# Substitutions in a nanobody against a Corynebacterium DUF5318 protein

The target is a DUF5318 domain-containing protein from Corynebacterium, or possibly one domain of it.

Target sequence: MFAYRYEISHEWARRQTLRDFHAGRLLLSDVCDADFLLRTASEFHGSPAERPCPICGGEMRDVKWVYGDALGRRANTARSEDEIDRLVAEVGPITVHFVEVCPECKWNYLCKAFTACPVG

Starting nanobody, numbered sequentially along the chain: QVQLQESGGGLVQAGGSLRLSCTTSGFISSIKAVSWFRQAPGEEREFVGAIWWGDGETYYADSVKGRFTISRDNAKNTFYLQMNSLKTEDTAVYYCAAAVPPPGSLPYNNFKYYWGQGTQVTVSS

Co-folded model of the target and the binder:
């Protein structure tokens, strides 16, 4: 069992990125650049997002990416909640990035980050 | 640099089985995932399935779930696509691809992809 702690929210930065895009300071290719590993991971390891894509209005996926030196080659991969629970039990605290992904237009953004910490 | 080579394609009757191989070489220690794709004539390239290099977790497109299995032989740096219960709609050129983060890359994006040249699979009725 684990808990998410030490939240870092990127919601203000997300709004600024969208303002820059709509003002013409960013090109479509600058914001709609999810590569196919990220897109496929979001389709199969992710979950439906609650909000629509801010670029195309389509349905988005939320996917969790894990990091930490103790993970070795398992770092920088997409994981479910159950997998994160097992990883934390094995290696202790890890970093988890919550990324939204639009499979249609390739918008992607790191919305928030946590440390996943063992509980008890 | 990573090089990939597919093999094992051929002609097979519907309902049959075929095993494709993807041999990796070069700087393979950085590979995060190996994926299989396929492309029929006049169609876009379609995702088939992938395997995470680090722990071997796999995932598959709905069209092949339960029929196709991806596996790895670490001793030979080779990945397999076992295709069972083949259908005529599985006819395509099959490609394997390796995803590698470049040094200093962003955490979840900007992987570099290395592709094989493809192997033809033809399923006859």
């Amino acid at each position: 069992m684990f808990a998410y702690r030490y939240e870092i929210s990127h919601e203000w930065a997300r709004r600024q990125t969208l303002r820059d895009f709509h003002a013409g300071r960013l090109l479509l290719s600058d914001v709609c650049d999810a590569d196919f590993l990220l897109r496929t991971a979001s389709e199969f390891h992710g979950s439906p997002a609650e909000r629509p894509c801010p670029i195309c209005g389509g349905e988005m996926r939320d996917v969790k990416w894990v990091y930490g030196d103790a993970l070795g080659r398992r770092a920088n991969t997409a994981r479910s909640e159950d997998e994160i629970d097992r990883l934390v039990a094995e290696v202790g605290p890890i970093t988890v990035h919550f990324v939204e992904v639009c499979p249609e237009c390739k918008w992607n953004y790191l919305c928030k980050a946590f440390t996943a910490c063992p509980v008890g | 640099q990573v090089q990939l080579q597919e093999s094992g394609g051929g002609l097979v009757q519907a309902g049959g089985s075929l095993r494709l191989s993807c041999t990796t070489s070069g700087f393979i220690s950085s590979i995060k995932a190996v994926s299989w794709f396929r492309q029929a004539p006049g169609e876009e390239r379609e995702f088939v399935g992938a395997i995470w290099w680090g722990d071997g977790e796999t995932y598959y497109a709905d069209s092949v779930k339960g029929r196709f299995t991806i596996s790895r032989d670490n001793a030979k740096n080779t990945f397999y696509l076992q295709m069972n219960s083949l259908k005529t709609e599985d006819t395509a050129v099959y490609y394997c691809a390796a995803a590698v983060p470049p040094p200093g890359s962003l955490p979840y994006n900007n992987f570099k992809y290395y592709w094989g040249q493809g192997t033809q699979v033809t399923v006859s009725s």

All structures and effects described here are computed predictions, plausible but untested by experiment.

Round 1. Binder Ala33 goes to Val, Pro103 to Ser and Tyr108 to Trp. Ala33 touches target Leu37, Pro103 has no steady partner, and Tyr108 sits among target Leu38, Trp65, Val99 and Leu110, hydrogen bonding to Asn108 and the Leu110 backbone. Predicted affinity declines for this variant. It cannot be placed reliably, so the contacts do not identify a culprit.

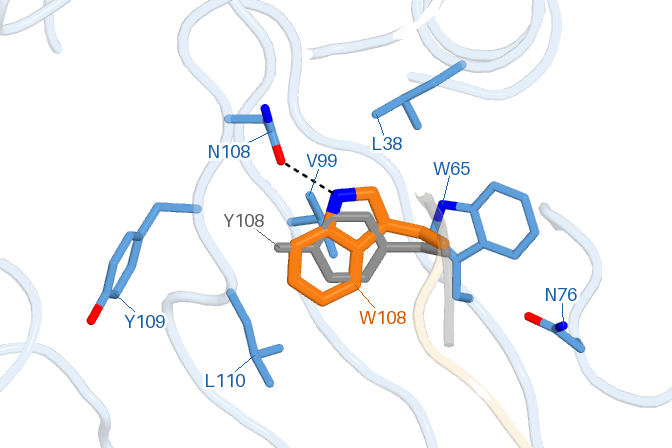
Tyr108 to Trp beside target Leu38, Trp65, Val99 and Leu110, with the old side chain gray, the new one orange and target residues blue. Throughout, dashed lines are the polar contacts of just the one model drawn; the discussion ignores those that don't recur across predictions.

Round 2. The binder takes Ser29 to Glu, Asn109 to Thr and Phe111 to Leu. The Ser29 backbone bonds to target Arg73, Asn109 to the target backbone at Asp33 and Asp35, and Phe111 rests on target Leu37 and Trp65. The prediction is much reduced binding, with no dependable pose. Thr may not reach the backbone, and Leu may cover too little hydrophobic surface.

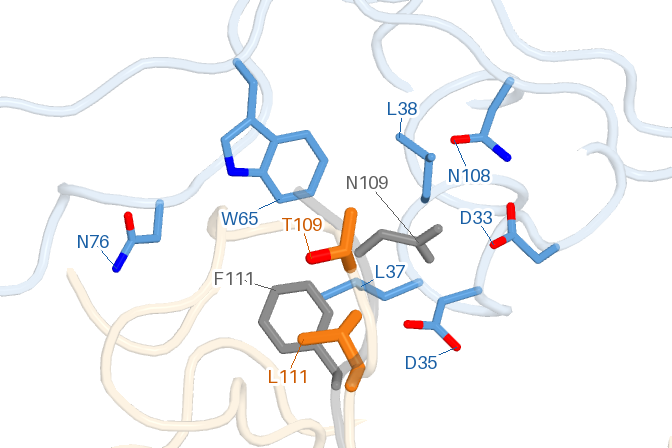
Asn109 to Thr and Phe111 to Leu, with target Asp33, Asp35, Leu37 and Trp65.

Round 3. Binder Tyr59 goes to Phe and Pro101 to Tyr. Tyr59 lies against target Phe44 and His45, while Pro101 grazes target Asn76. The parent, still the starting design, is expected to be the far better binder. The variant's placement is uncertain; losing either the hydroxyl or proline's restraint on CDR3 could explain the drop.

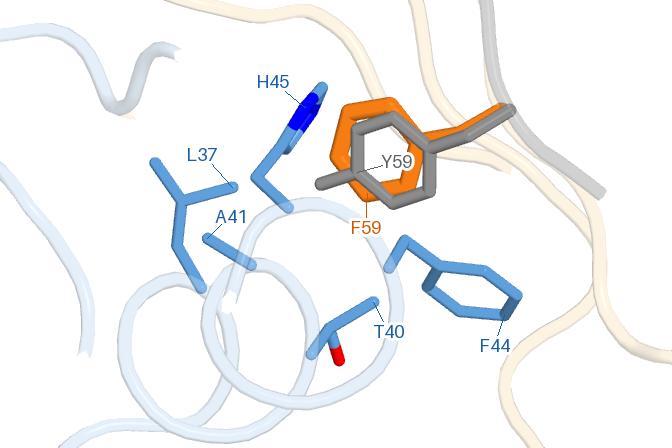
Tyr59 to Phe near target Thr40, Phe44 and His45.

Round 4. In CDR3, Pro101 goes to Leu and Pro103 to Asp, two residues that offer little beyond Pro101's brush with target Asn76. The modelled variant engages the target far less tightly than the parent. No clear pose emerges and the old contacts explain little, so I suspect loop shape.

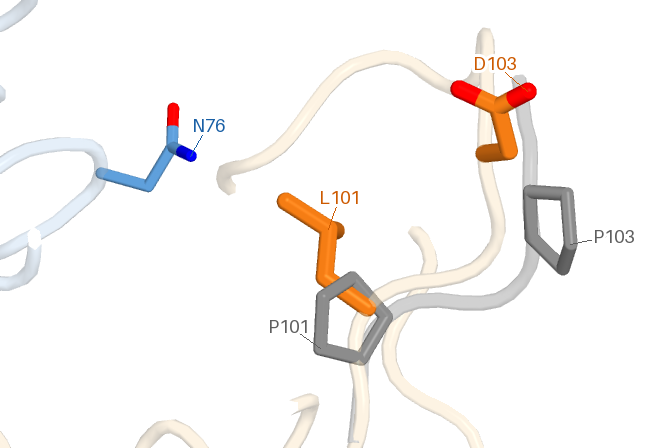
Pro101 to Leu and Pro103 to Asp, with target Asn76.

Round 5. Binder Ala33 goes to Lys and Tyr113 to Trp. Both originals touch target Leu37, and Tyr113 also hydrogen bonds to its backbone and to target Asp35. The pair makes the binder much less sticky in the prediction, and its position is unresolved. Lys may put a charge against a hydrophobic surface, and Trp probably cannot reproduce tyrosine's hydrogen bonds.

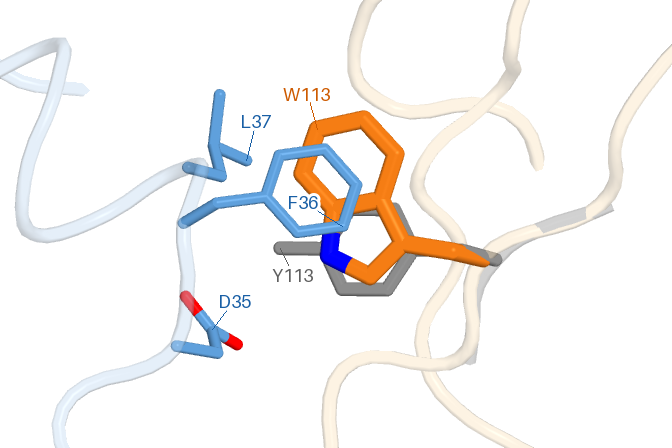
Tyr113 to Trp, overlaid on the parent's pose, with target Asp35, Phe36 and Leu37.

Round 6. Binder Tyr59 goes to His and Tyr113 to Arg. The first ring meets target Phe44 and His45, the second target Asp35, Phe36 and Leu37. Computed affinity falls steeply, leaving no trustworthy pose. Both replacements are more polar, which probably suits these partly aromatic patches poorly.

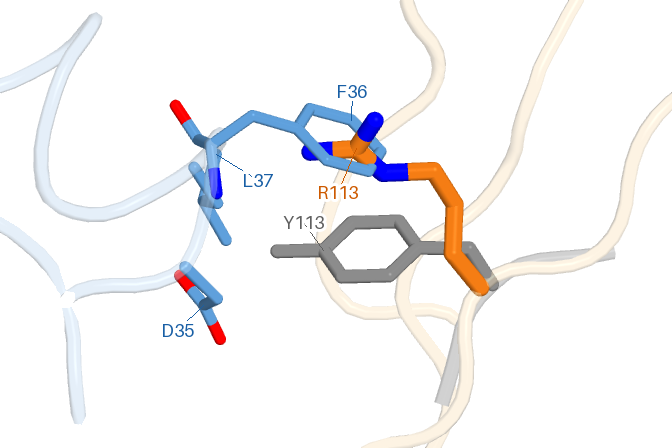
Tyr113 to Arg, overlaid on the parent's pose, with target Asp35, Phe36 and Leu37.

Round 7. The binder takes Glu57 to Asn and Val100 to Thr. Glu57, in CDR2, sits close to target Glu83, while Val100 has no lasting contact. The predicted call is enhanced binding, and this variant becomes the parent. Asn57 hydrogen bonds to Glu83, and Thr100 still has no partner. Binder Trp52 trades target Trp65 for His45. Replacing charge repulsion with a hydrogen bond is the likely benefit, though the two substitutions are not tested apart.

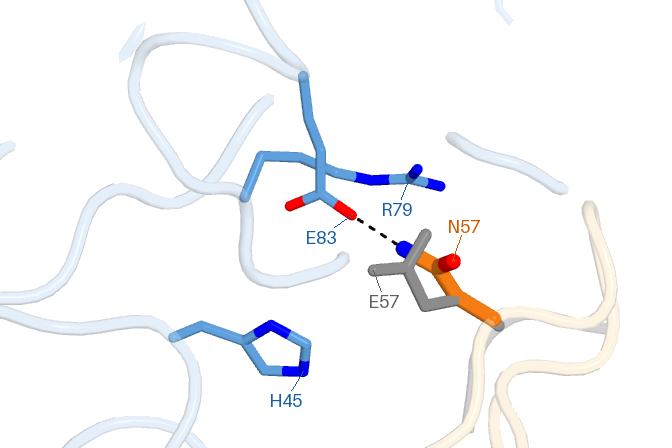
Glu57 to Asn, with target His45, Arg79 and Glu83.

Round 8. Binder Asp55 goes to Leu, Asn109 to Asp and Phe111 to Leu. On the target, Asp55 pairs with Arg79, Asn109 bonds to the backbone of Asp33 and Asp35, and Phe111 covers Leu37 and Trp65. The parent is predicted to remain much the better binder. Without a reliable pose, I can only suggest the lost salt bridge, an acid placed among acids, or thinner packing.

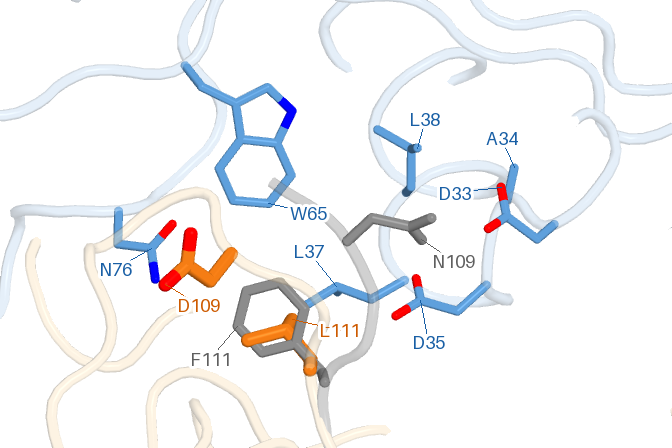
Asn109 to Asp and Phe111 to Leu, overlaid on the parent's pose, with target Asp33, Asp35, Leu37 and Trp65.

Round 9. In CDR2, Gly54 goes to Leu and Tyr59 to Phe. Gly54 skims target Arg73 and Arg74, and in this parent Tyr59 also hydrogen bonds to target Thr40. The variant is modelled to hold far less tightly, with no settled placement. Phe lacks the hydroxyl for that bond, and Leu may strain a turn that needs glycine.

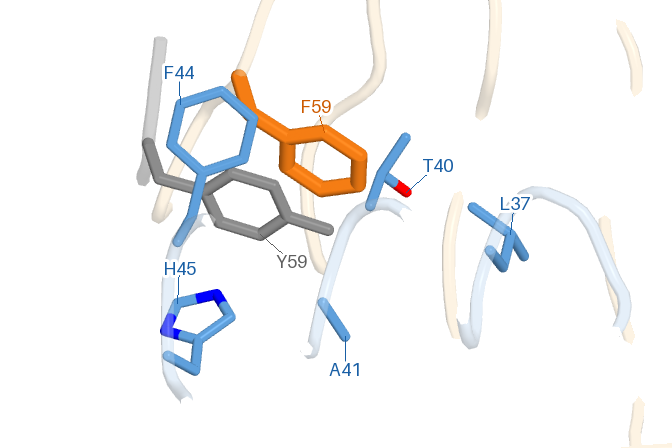
Tyr59 to Phe beside target Thr40, Phe44 and His45.

Round 10. The only substitution is Lys32 to Thr in CDR1, where the lysine hydrogen bonds to the backbone of target Arg73 and Ala75. Predicted binding is far weaker. No convincing pose results, but Thr is presumably too short to reach those carbonyls.

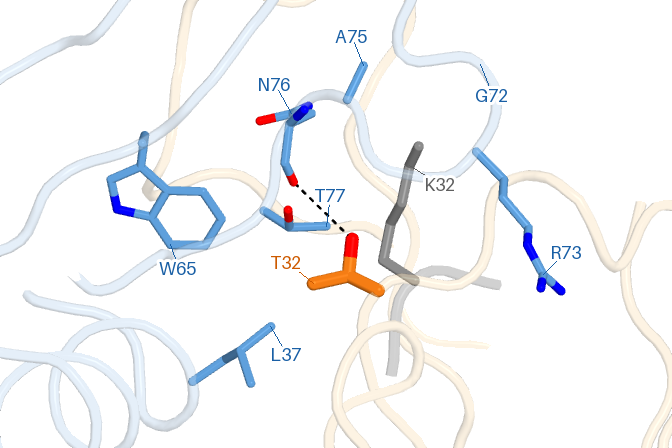
Lys32 to Thr, with target Arg73, Ala75 and Asn76.

Round 11. Binder Tyr108 goes to Arg, replacing the ring nestled among target Leu38, Trp65, Val99 and Leu110. Computed affinity drops sharply, and the binder's position becomes uncertain. A flexible, charged side chain is probably a poor filling for this largely hydrophobic pocket.

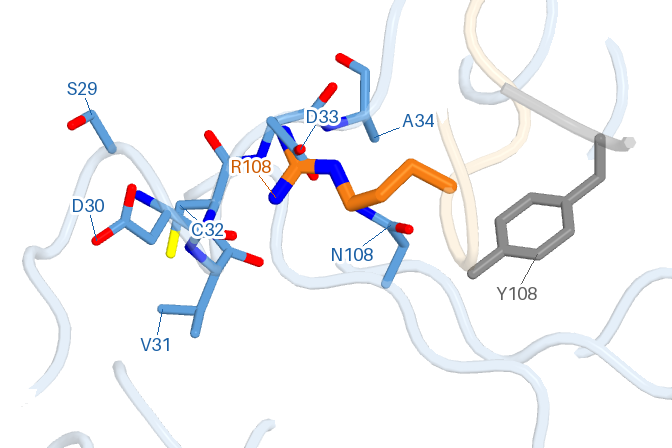
Tyr108 to Arg, overlaid on the parent's pose, with target Asp30, Asp33 and Asn108.

Round 12. The binder takes Asn57 to Glu and Tyr108 to Trp. Asn57 bonds to target Glu83, and Tyr108 occupies the pocket by target Trp65. The prediction is greatly reduced binding, without a dependable pose. Glu presumably restores the repulsion, and Trp, also present in round 1, may be too bulky for the pocket.

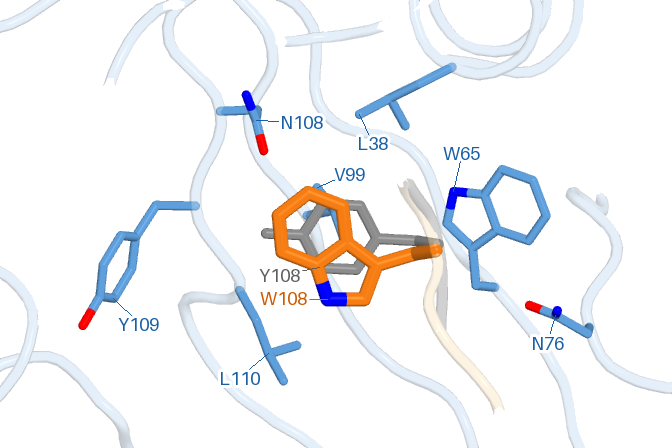
Tyr108 to Trp among target Leu38, Trp65, Val99 and Leu110.

Round 13. Binder Trp53 goes to Asp and Phe111 to Trp. Trp53 leans on target Arg73, and Phe111 on target Asp35, Leu37 and Trp65. The parent is predicted to be outperformed, and both substitutions carry forward. Asp53 forms a salt bridge with Arg73, while Trp111 keeps Leu37, Trp65 and its backbone bond to Asp35, and reaches target Asn76. Binder Trp52 regains target Trp65 but leaves Ala78, and binder Tyr108 loses target Asn108. Charge pairing, the broader ring or both may outweigh those losses.

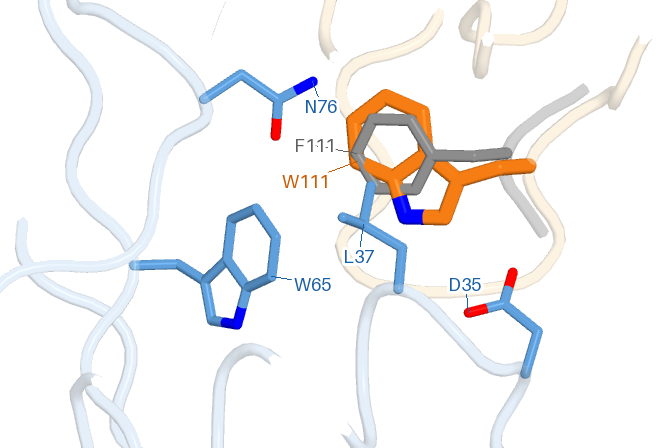
Phe111 to Trp, with target Asp35, Leu37, Trp65 and Asn76.

Round 14. Binder Ala33, which touches target Leu37, goes to Val alone. The modelled variant engages the target more tightly and becomes the parent. Val33 still meets Leu37, probably filling the space better. Binder Trp52 recovers target Ala78, although binder Phe47 and Tyr59 let go of target Thr40. In hindsight, Val is an unlikely cause of the decline in round 1.

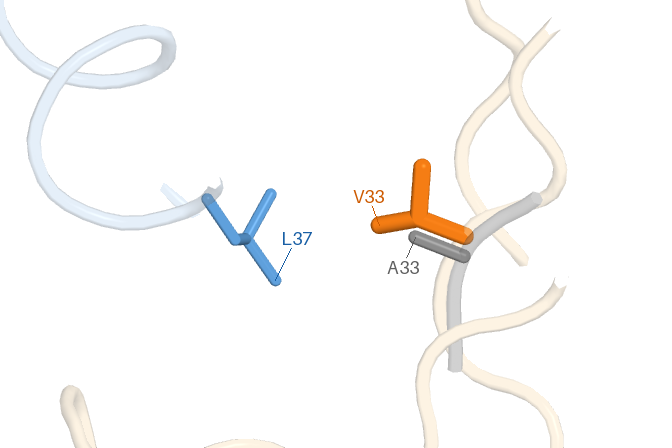
Ala33 to Val beside target Leu37.

Round 15. Binder Lys32 to Thr is tried on the new parent, where the lysine bonds to the backbone of target Arg73 and Ala75 and also lies against Asn76. It leaves the binder far less sticky by prediction, with no clear pose. Matching results in two backgrounds suggest that lysine's reach and amino group matter.

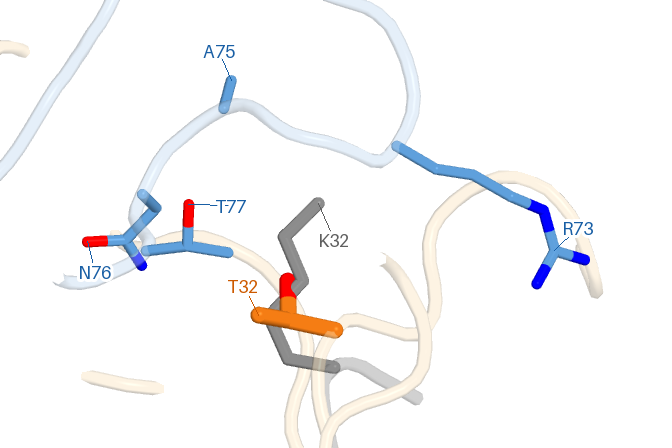
Lys32 to Thr near target Arg73, Ala75, Asn76 and Thr77.

Round 16. In CDR3, Pro101 goes to Ile and Leu106 to Arg. Pro101 just reaches target Asn76, and Leu106 rests on target Tyr67 and His97. Predicted affinity declines heavily, and the variant cannot be placed with confidence. As in rounds 3 and 4, losing Pro101 may disturb the loop, although each time another substitution accompanies it.

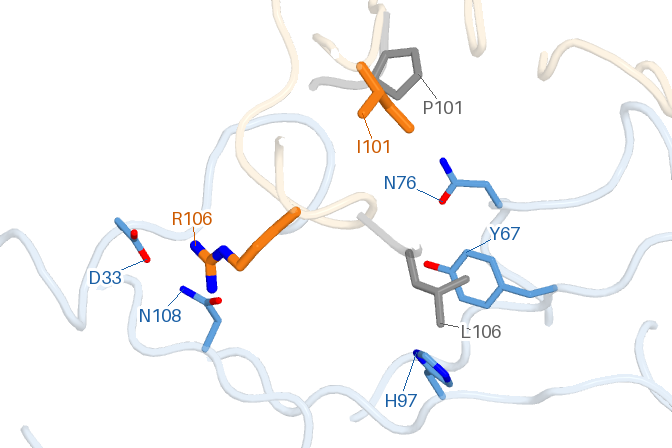
Leu106 to Arg and Pro101 to Ile, overlaid on the parent's pose, with target Asp33, Tyr67, Asn76 and His97.

Round 17. The binder takes Pro102 to Arg, Pro103 to Ser and Leu106 to Arg. Neither proline has a steady partner, and Leu106 lies on target Tyr67 and His97. The prediction is enhanced binding, and all three are kept. Arg106 makes a salt bridge with target Asp33 and a hydrogen bond with target Asn108, while Arg102 and Ser103 find no lasting contact. Binder Pro107 gains a backbone bond to target Asn76, and binder Tyr108 loses its bond to the target Leu110 backbone. The new polar contacts plausibly drive the gain, though Arg106 is not isolated. Its presence here points further toward Pro101 to Ile as the trouble in round 16.

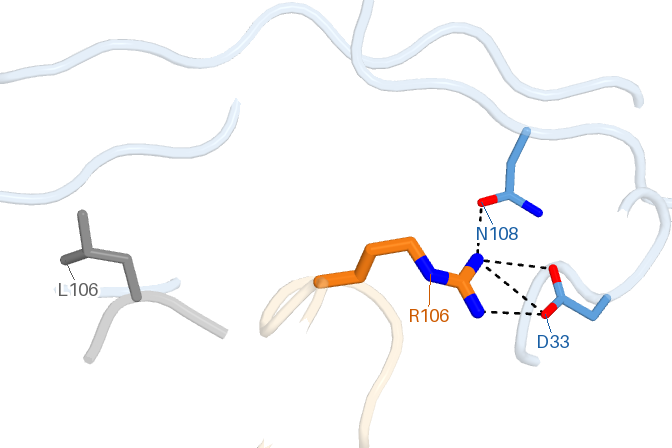
Leu106 to Arg, with the parent overlaid on the new pose, beside target Asp33 and Asn108.

The round 17 design is the best overall, with a confidently modelled interface and far better predicted binding than the start. It carries Ala33 to Val, Trp53 to Asp, Glu57 to Asn, Val100 to Thr, Pro102 to Arg, Pro103 to Ser, Leu106 to Arg and Phe111 to Trp.

Final sequence: QVQLQESGGGLVQAGGSLRLSCTTSGFISSIKVVSWFRQAPGEEREFVGAIWDGDGNTYYADSVKGRFTISRDNAKNTFYLQMNSLKTEDTAVYYCAAATPRSGSRPYNNWKYYWGQGTQVTVSS

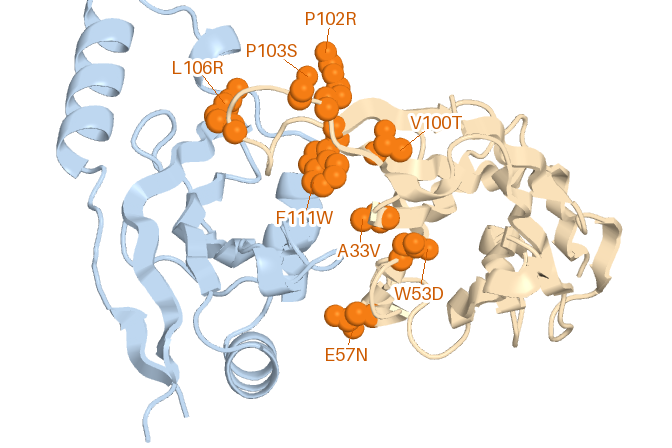
The final complex, with the target pale blue, the binder pale orange and side chains that differ from the start as orange spheres.

The predictions favor a binder that covers the target's hydrophobic surface around Leu37, Leu38 and Trp65. On the binder, that means Tyr108 in the pocket, a broad aromatic at 111, a small branched hydrophobe at 33, and Trp52 alongside. Tyrosines at 59 and 113 also appear preferred, although they are replaced only in combination with other residues.

Around that core, the predictions favor matched polar groups. Binder Lys32 and Asn109 hydrogen bond to the target backbone. Binder Asp53 and Asp55 pair with target Arg73 and Arg79, binder Arg106 with target Asp33, and neutral binder Asn57 with target Glu83.

The clearest things to avoid in the binder are Lys32 to Thr and Tyr108 to Arg, each strongly disfavored alone. Combined substitutions also caution against Trp at 108, Leu at 111, Lys at 33, acids at 57 or 109, and replacing Pro101, whereas the prolines at 102 and 103 appear open to change.